# Designing a minibinder against dihydrofolate reductase

The target is dihydrofolate reductase, an enzyme of folate metabolism, here from an uncultured bacterium. The site combines helical surfaces with neighbouring loops and mixes hydrophobic and charged side chains. All structures and outcomes described here are computed, and none is measured in an experiment.

Target sequence: MTMISLVAALSANRVIGKDNAMPWHIPEELQLFKSITMGKPIIMGRKTFDAIGRRLLPGRSTIVLTQDQNLHGAGFEIAHSVEEALRLAGDVPEVMVVGGAGIYAQFLPLAHRMYLSFIPQQYDGDAFFPEFAAEEWRKVSEQEHGKFTAVVLEHIQ

Starting binder, 67 residues: MSDDELRELFLENLDKAKENDELYKEVFKKFLKEAKKKSPKSERRIRMVYNFLRAFFNDDFVDELKQ

In silico complex, binder last:
Amino acid sequence: MTMISLVAALSANRVIGKDNAMPWHIPEELQLFKSITMGKPIIMGRKTFDAIGRRLLPGRSTIVLTQDQNLHGAGFEIAHSVEEALRLAGDVPEVMVVGGAGIYAQFLPLAHRMYLSFIPQQYDGDAFFPEFAAEEWRKVSEQEHGKFTAVVLEHIQ
Amino acid sequence: MSDDELRELFLENLDKAKENDELYKEVFKKFLKEAKKKSPKSERRIRMVYNFLRAFFNDDFVDELKQ
């Protein structure tokens, strides 16, 4: 069974973005994101793909989930549904969902695990991590990094 | 120039500088200055893509930023 995992950094007020960018600058959190996703297929929305300059992240296959029927390119896969994205990810131990807000919302009902970096400050933003029922999730690890707390949650069946 | 056009020009110039770390950083400083003139939104977008590229294509990114 393929593990479906969400990977996100969010503020105290659940902001994940403003104007298709992160409102904070925390290089250590980006490095954690890199290490968590290395070697695994990643699923992202079109706006997130654009925000990273449409660059293909080394060591990770990229699946762009979008309604845009005109998107074309080499080196990444294009999916038009959650089911298609999971099919394109293939028979792998874990697939990583990396945003944005709409993509997190689509995958949250299916997710088995979440890697969340909690940033203790509040930020003004226009994109938010979806609400989830905390009682449905068990904390399986927690690590303090100074500017953020890295938490891994697993879904309680 | 739109923010999308500014980002594409920035990325093109970064690609030309990728073999020279000092030039890479100078390209960033130049484009960040132009983005600041446009708006806080444009600035955030240039910083976002730069930080992402440094994190994913430079194994020393975290150590570099501690200085």

The site includes the target's helical residues L30, F33, K34 and I52, and its loop stretches K18 to M22 and G53 to P58. The binder meets it with helices 1, 3 and 4. Each trial mutates the best design so far and is compared with it; mutations are discarded unless described as kept.

## L11W + R44D

What happens with a bulkier residue in helix 1 and a reversed charge in helix 3? The design ranks far worse, and no reliable pose emerges. L11 originally rests against target G53 and R55, where tryptophan may not fit. R44 forms a salt bridge with target D19, which aspartate would probably repel.

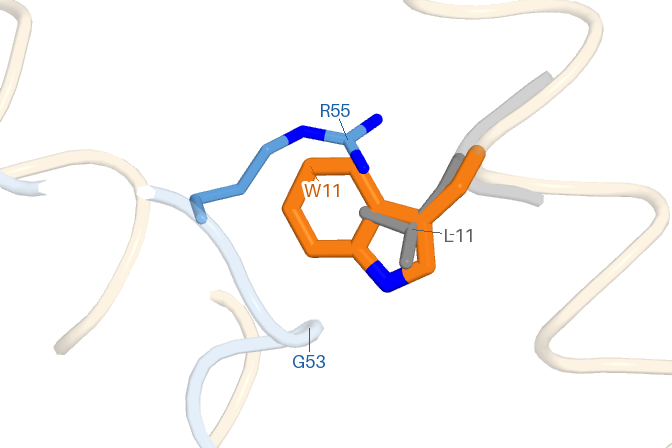
L11W, laid onto the earlier pose near target G53 and R55, with the old side chain gray, the new one orange and target residues blue. Dashes in these pictures mark polar contacts in a single prediction; some don't hold up in repeat predictions, and the text doesn't count them.

## F56Y + D59E

How do two conservative mutations fare? The variant underperforms badly in silico, with its placement uncertain. F56, in helix 3, lies against target F33, K34, L57 and R60, and an added hydroxyl may be hard to accommodate there. Loop residue D59 has no stable target contact at this stage, though its mutation could contribute.

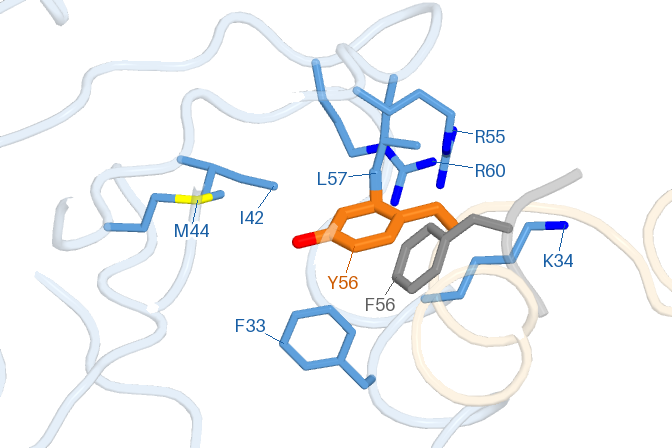
F56Y with target residues including F33, K34, L57 and R60.

## L11E + L53G

What follows when two leucines become glutamate and glycine? Predicted affinity is far lower, and the complex cannot be modelled reliably. Both leucines originally touch target R55. Glutamate could in principle pair with that arginine, but both mutations remove hydrophobic surface, and glycine may also destabilize helix 3.

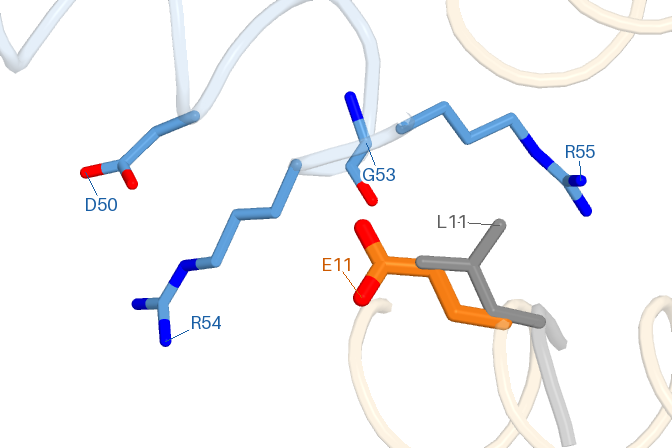
L11E beside target D50, G53, R54 and R55.

## R44T + L53Y

How does helix 3 respond to threonine and tyrosine here? The design ranks worse and lacks a dependable pose. Threonine cannot reproduce the salt bridge from R44 to target D19, while tyrosine may be too large for the leucine's place against target R55.

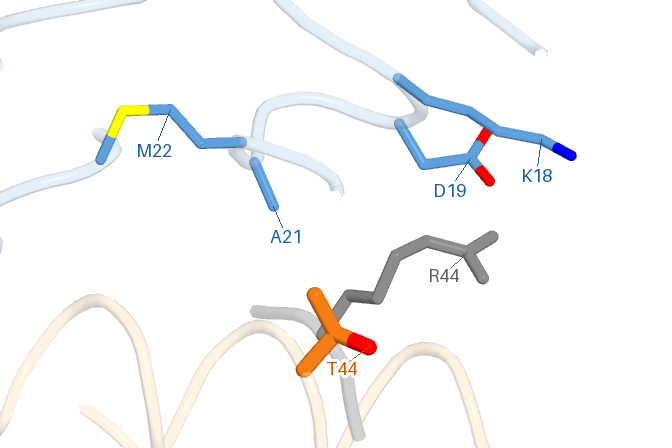
R44T near target K18, D19, A21 and M22.

## R7Y + F61G

What comes of adding a ring to helix 1 and removing one from helix 4? The modelled interface improves, and both mutations are kept. R7 hydrogen-bonds to the backbone of target D50; Y7 reaches that of A51 as well. Binder E8 gains a salt bridge with target R54.

Meanwhile, binder positions 61 and 65 lose their packing on target P27, and R45 loses its hydrogen bond to the target D19 backbone. Firmer anchoring of helix 1 plausibly outweighs these losses, although neither mutation is tested alone.

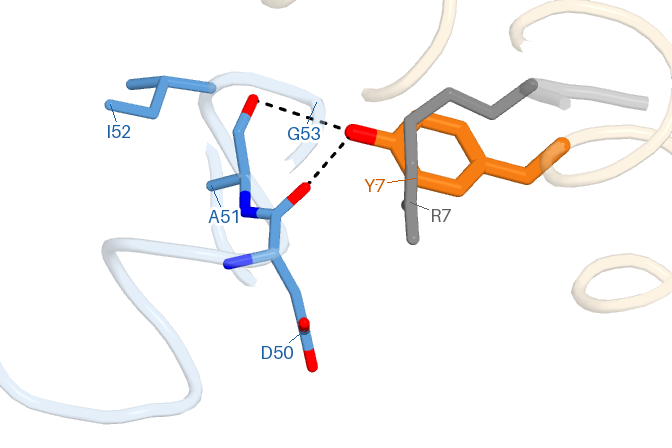
R7Y beside target D50, A51, I52 and G53.

## M48F + G61Y

What is the effect of aromatic residues at 48 and 61? The variant outperforms the best design so far in silico, so both carry forward. In helix 3, F48 retains methionine's contacts with target A21 and M22 and adds A51, suggesting a fuller fit to this nonpolar patch. Y61 hydrogen-bonds to target H25, where glycine offers no side chain. Either could account for the gain.

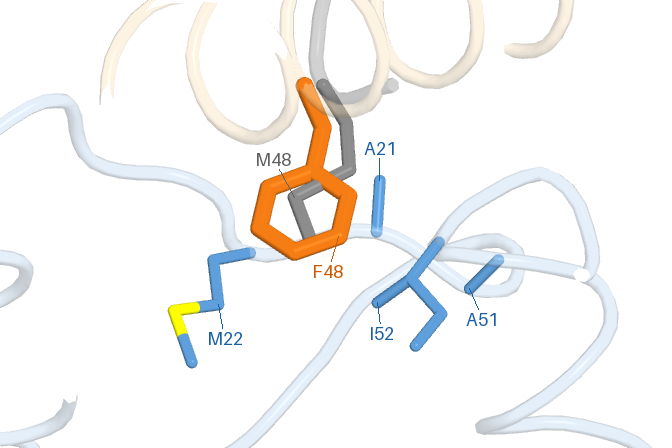
M48F among target A21, M22, A51 and I52.

## K41I + Y61R

What if one positive charge is removed and another introduced? Predicted affinity is lower. In helix 3, I41 touches target D19 just as lysine does, but without a complementary charge. R61 gives up the tyrosine's hydrogen bond to target H25 and finds no lasting partner, the more visible loss.

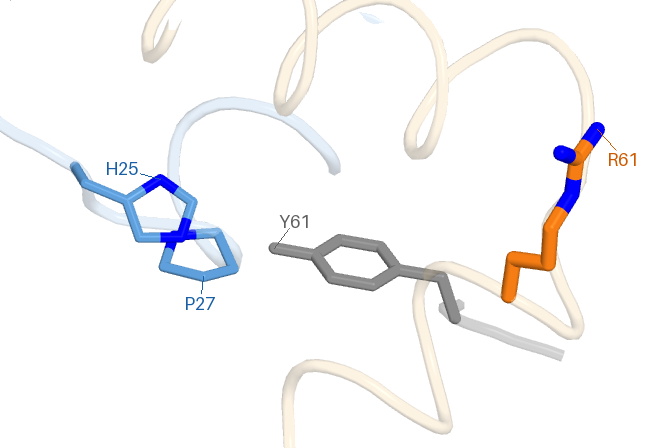
Y61R near target H25 and P27.

## E8Q + R44I

How does the binder fare with these two charges neutralized? The modelled interface deteriorates sharply. Q8 reduces the salt bridge with target R54 to a hydrogen bond, and I44 leaves target K18 and D19, only grazing A21.

Elsewhere, the binder loses the salt bridge from D15 to target R55, the Y7 bond to target A51 and the V49 packing on target I52. New contacts from binder L11 and R45 apparently fail to compensate.

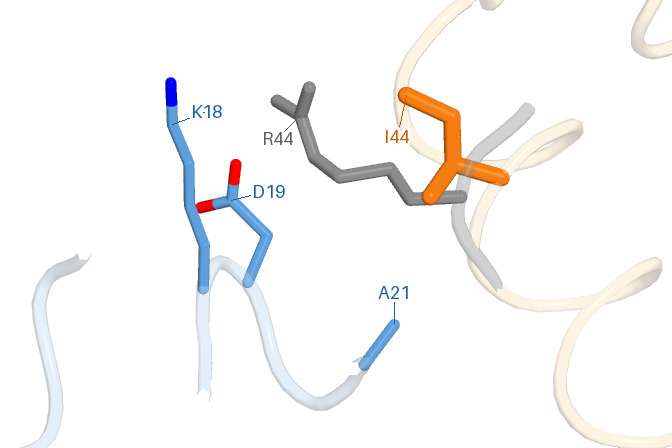
R44I near target K18, D19 and A21.

## E8Q + F57L

What happens when E8Q accompanies a smaller residue at the end of helix 3? This pair ranks far worse. Q8 now has no consistent contact in place of the salt bridge to target R54, and leucine loses the packing of F57 on target P58. Aromatic rings often stack well on proline, and leucine may be too short to reach.

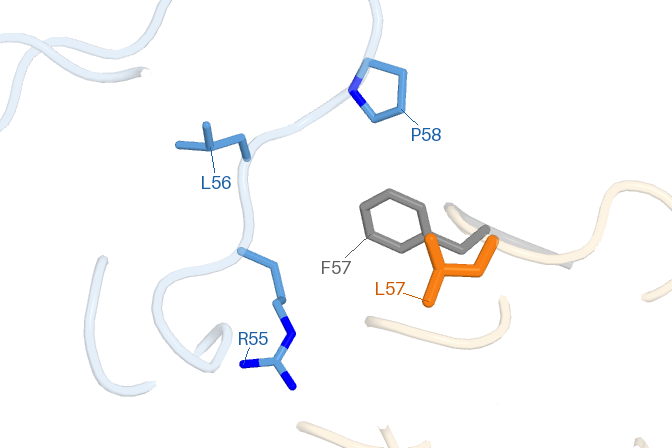
F57L near target R55, L56 and P58.

## L53F + Y61F

What does phenylalanine do at these two positions? The design underperforms in silico. F53 touches target I52 in addition to R55, but neighbouring binder F52 loses target L30. F61, lacking a hydroxyl, cannot hydrogen-bond to target H25 and makes no other steady contact. The added packing seems insufficient to offset these changes.

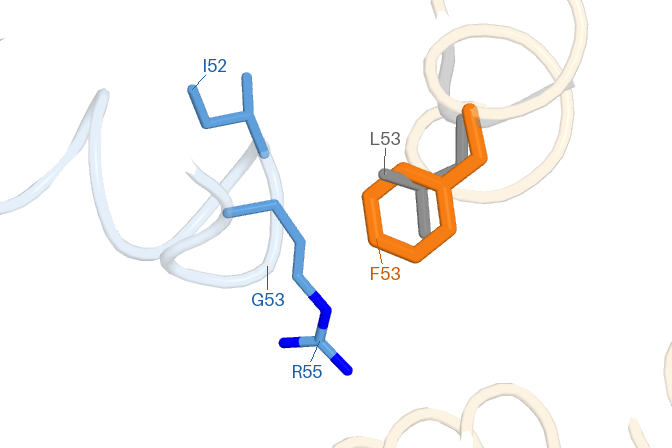
L53F beside target I52, G53 and R55.

## V49Y + F52I

What results from enlarging one central residue of helix 3 and shrinking another? Predicted affinity falls steeply, with no trustworthy pose. V49 originally sits against target I52, while F52 spans target L30, F33, I52 and L57. Tyrosine may crowd the first position, and isoleucine may leave the second underfilled.

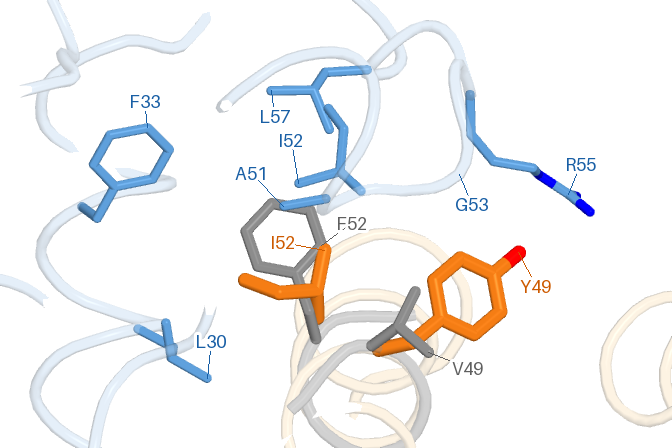
V49Y + F52I with target residues including L30, F33, I52 and L57.

## V49L + Y61S

How do a slightly longer residue at 49 and a small polar one at 61 compare? They rank far worse. L49 still touches target I52, but S61 loses the bond to target H25. Binder R45 gains contact with target N20, and F48 with target I52, while Y7 loses its backbone hydrogen bonds and E8 its salt bridge. Leucine may be shifting the binder enough to loosen helix 1.

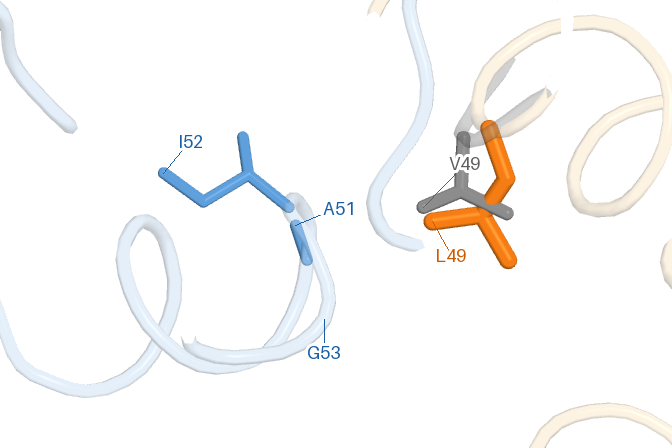
V49L beside target A51, I52 and G53.

## F48L + L53F

What if phenylalanine and leucine trade places in helix 3? The modelled interface deteriorates. L48 holds target A21 and A51 but loses M22, and F53 fails to keep leucine's contact with target R55. Binder V49 gains target G53, while F52 loses target L57. Side-chain shape appears to matter even when overall composition is unchanged.

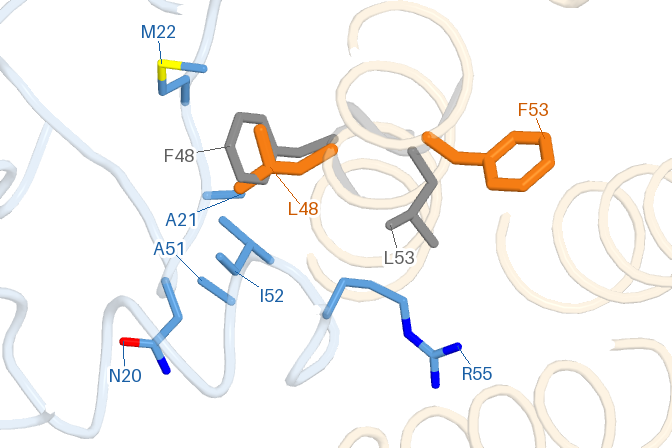
F48L + L53F with target residues including A21, M22, A51 and R55.

## F56M + L65V

What is the effect of exchanging these two hydrophobic residues for others? Predicted affinity is higher, and both mutations join the best design so far. M56 retains packing on target F33, K34 and L57, gives up R60 and adds a hydrogen bond to K34 involving the backbone. In helix 4, V65 touches target P27, which L65 no longer reaches.

Binder F52 loses target L30, so that contact seems dispensable. Flexible methionine may settle into its pocket more easily than a ring, but the credit could equally belong to valine.

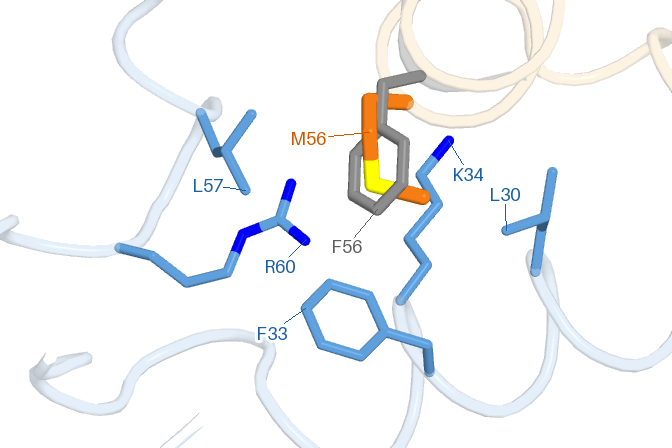
F56M among target L30, F33, K34, L57 and R60.

## F48L + V62Y

How does F48L fare alongside a tyrosine in helix 4? The variant underperforms by a wide margin in silico. L48 keeps target A21 and M22 but this time loses A51. V62 packs against target P27 and Q31, whereas Y62 touches E28 and Q31. These modest contact changes do not fully explain so large a decline.

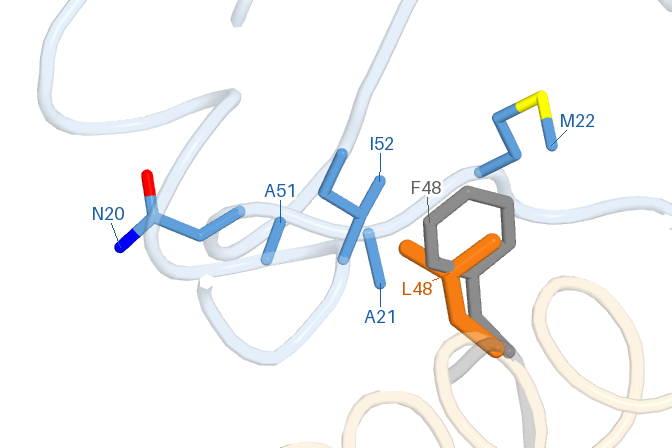
F48L with target residues including A21, M22 and A51.

## K41Y + F48K

What happens when lysine leaves position 41 and appears at 48? The design ranks far worse, and its binding pose is unresolved. K48 would put a charge against the nonpolar patch of target A21, M22 and A51, a likely cost. Y41 also removes a positive charge beside target D19.

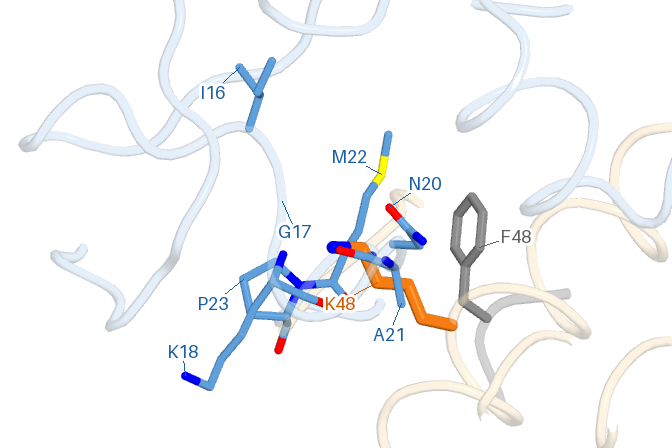
F48K, laid onto the earlier pose, with target residues including N20, A21 and M22.

## R44E + F48Y

What do a charge reversal and an added hydroxyl bring? Predicted affinity drops. E44 abandons target K18 and D19 and only brushes A21 and M22. Y48 preserves the phenylalanine's contacts, making the lost salt bridge the likelier cause. Binder L11 gains target R55, but V62 loses target Q31 and V65 loses target P27.

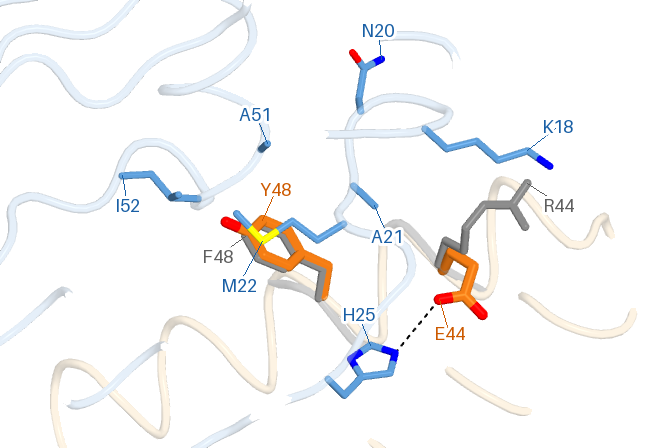
R44E + F48Y with target residues including K18, A21, M22 and A51.

## V49R + F57L

How does arginine at 49 combine with leucine at 57? The variant ranks far worse, without a credible pose. Arginine brings length and charge to the valine's place against hydrophobic target I52. F57L again removes the ring that rests on target P58, so both mutations are plausible causes.

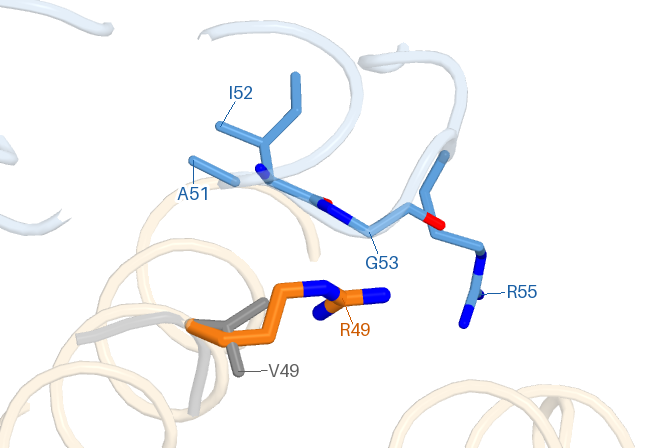
V49R near target A51, I52, G53 and R55.

## A55V + N58D

What follows from a branched residue in helix 3 and an acid in the next loop? Predicted affinity is essentially unchanged, and the pair is not kept. V55 adds packing on target Q31 to that on L30, keeping the backbone hydrogen bond with K34 but losing the one with Q31. D58, like asparagine, only skims the target. Binder L11 and F57 gain target R55 while Y61 and V65 lose target P27, changes that may cancel out.

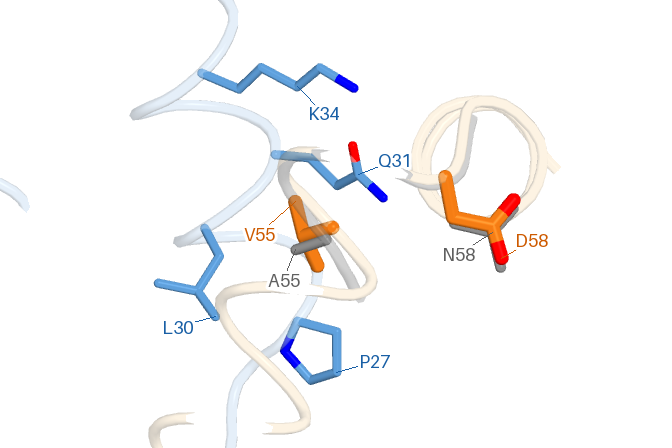
A55V + N58D near target P27, L30, Q31 and K34.

## The final design

The best design overall carries R7Y + M48F + F56M + F61Y + L65V, with position 61 passing through glycine. It ranks far better than the start, and its interface is predicted with confidence.

Final binder sequence: MSDDELYELFLENLDKAKENDELYKEVFKKFLKEAKKKSPKSERRIRFVYNFLRAMFNDDYVDEVKQ

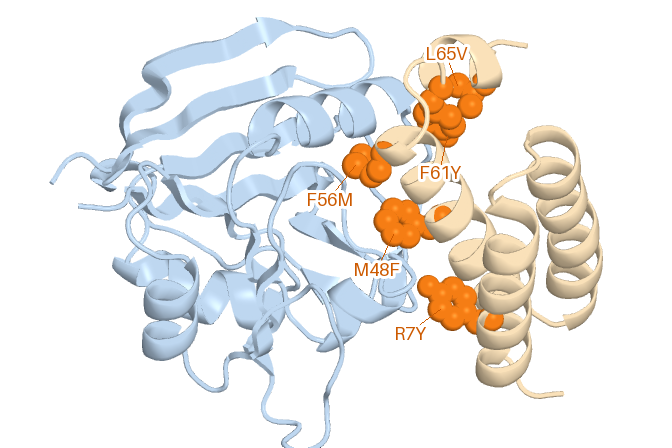
The final complex, with the target pale blue, the binder pale orange and side chains that differ from the start as orange spheres.

## What this target wants from a binder

The predictions favor a closely fitted hydrophobic face on helix 3. Binder F48 covers target A21, M22 and A51; compact V49 meets target I52; and F52 and flexible M56 share target F33 and L57. Leucine suits position 53 against target R55, and phenylalanine suits 57 against target P58.

Around this core, they favor specific polar partners. Binder Y7 hydrogen-bonds to the target backbone at D50, A51 and G53, with L11 packed on G53. Binder E8, D15, R44 and D59 form salt bridges with target R54, R55, D19 and K34 respectively, and binder N51 hydrogen-bonds to target H25.

In helix 4, the favored Y61, V62 and V65 gather on target P27. The earlier bond from Y61 to target H25 is absent from the final model, so it may not be essential.

The predictions argue against enlarging V49, putting leucine or lysine at 48, shrinking F57, replacing L11 or L53, and removing the charges of E8 or R44. Because every trial pairs two mutations, these preferences are inferences, firmest where they recur with different partners.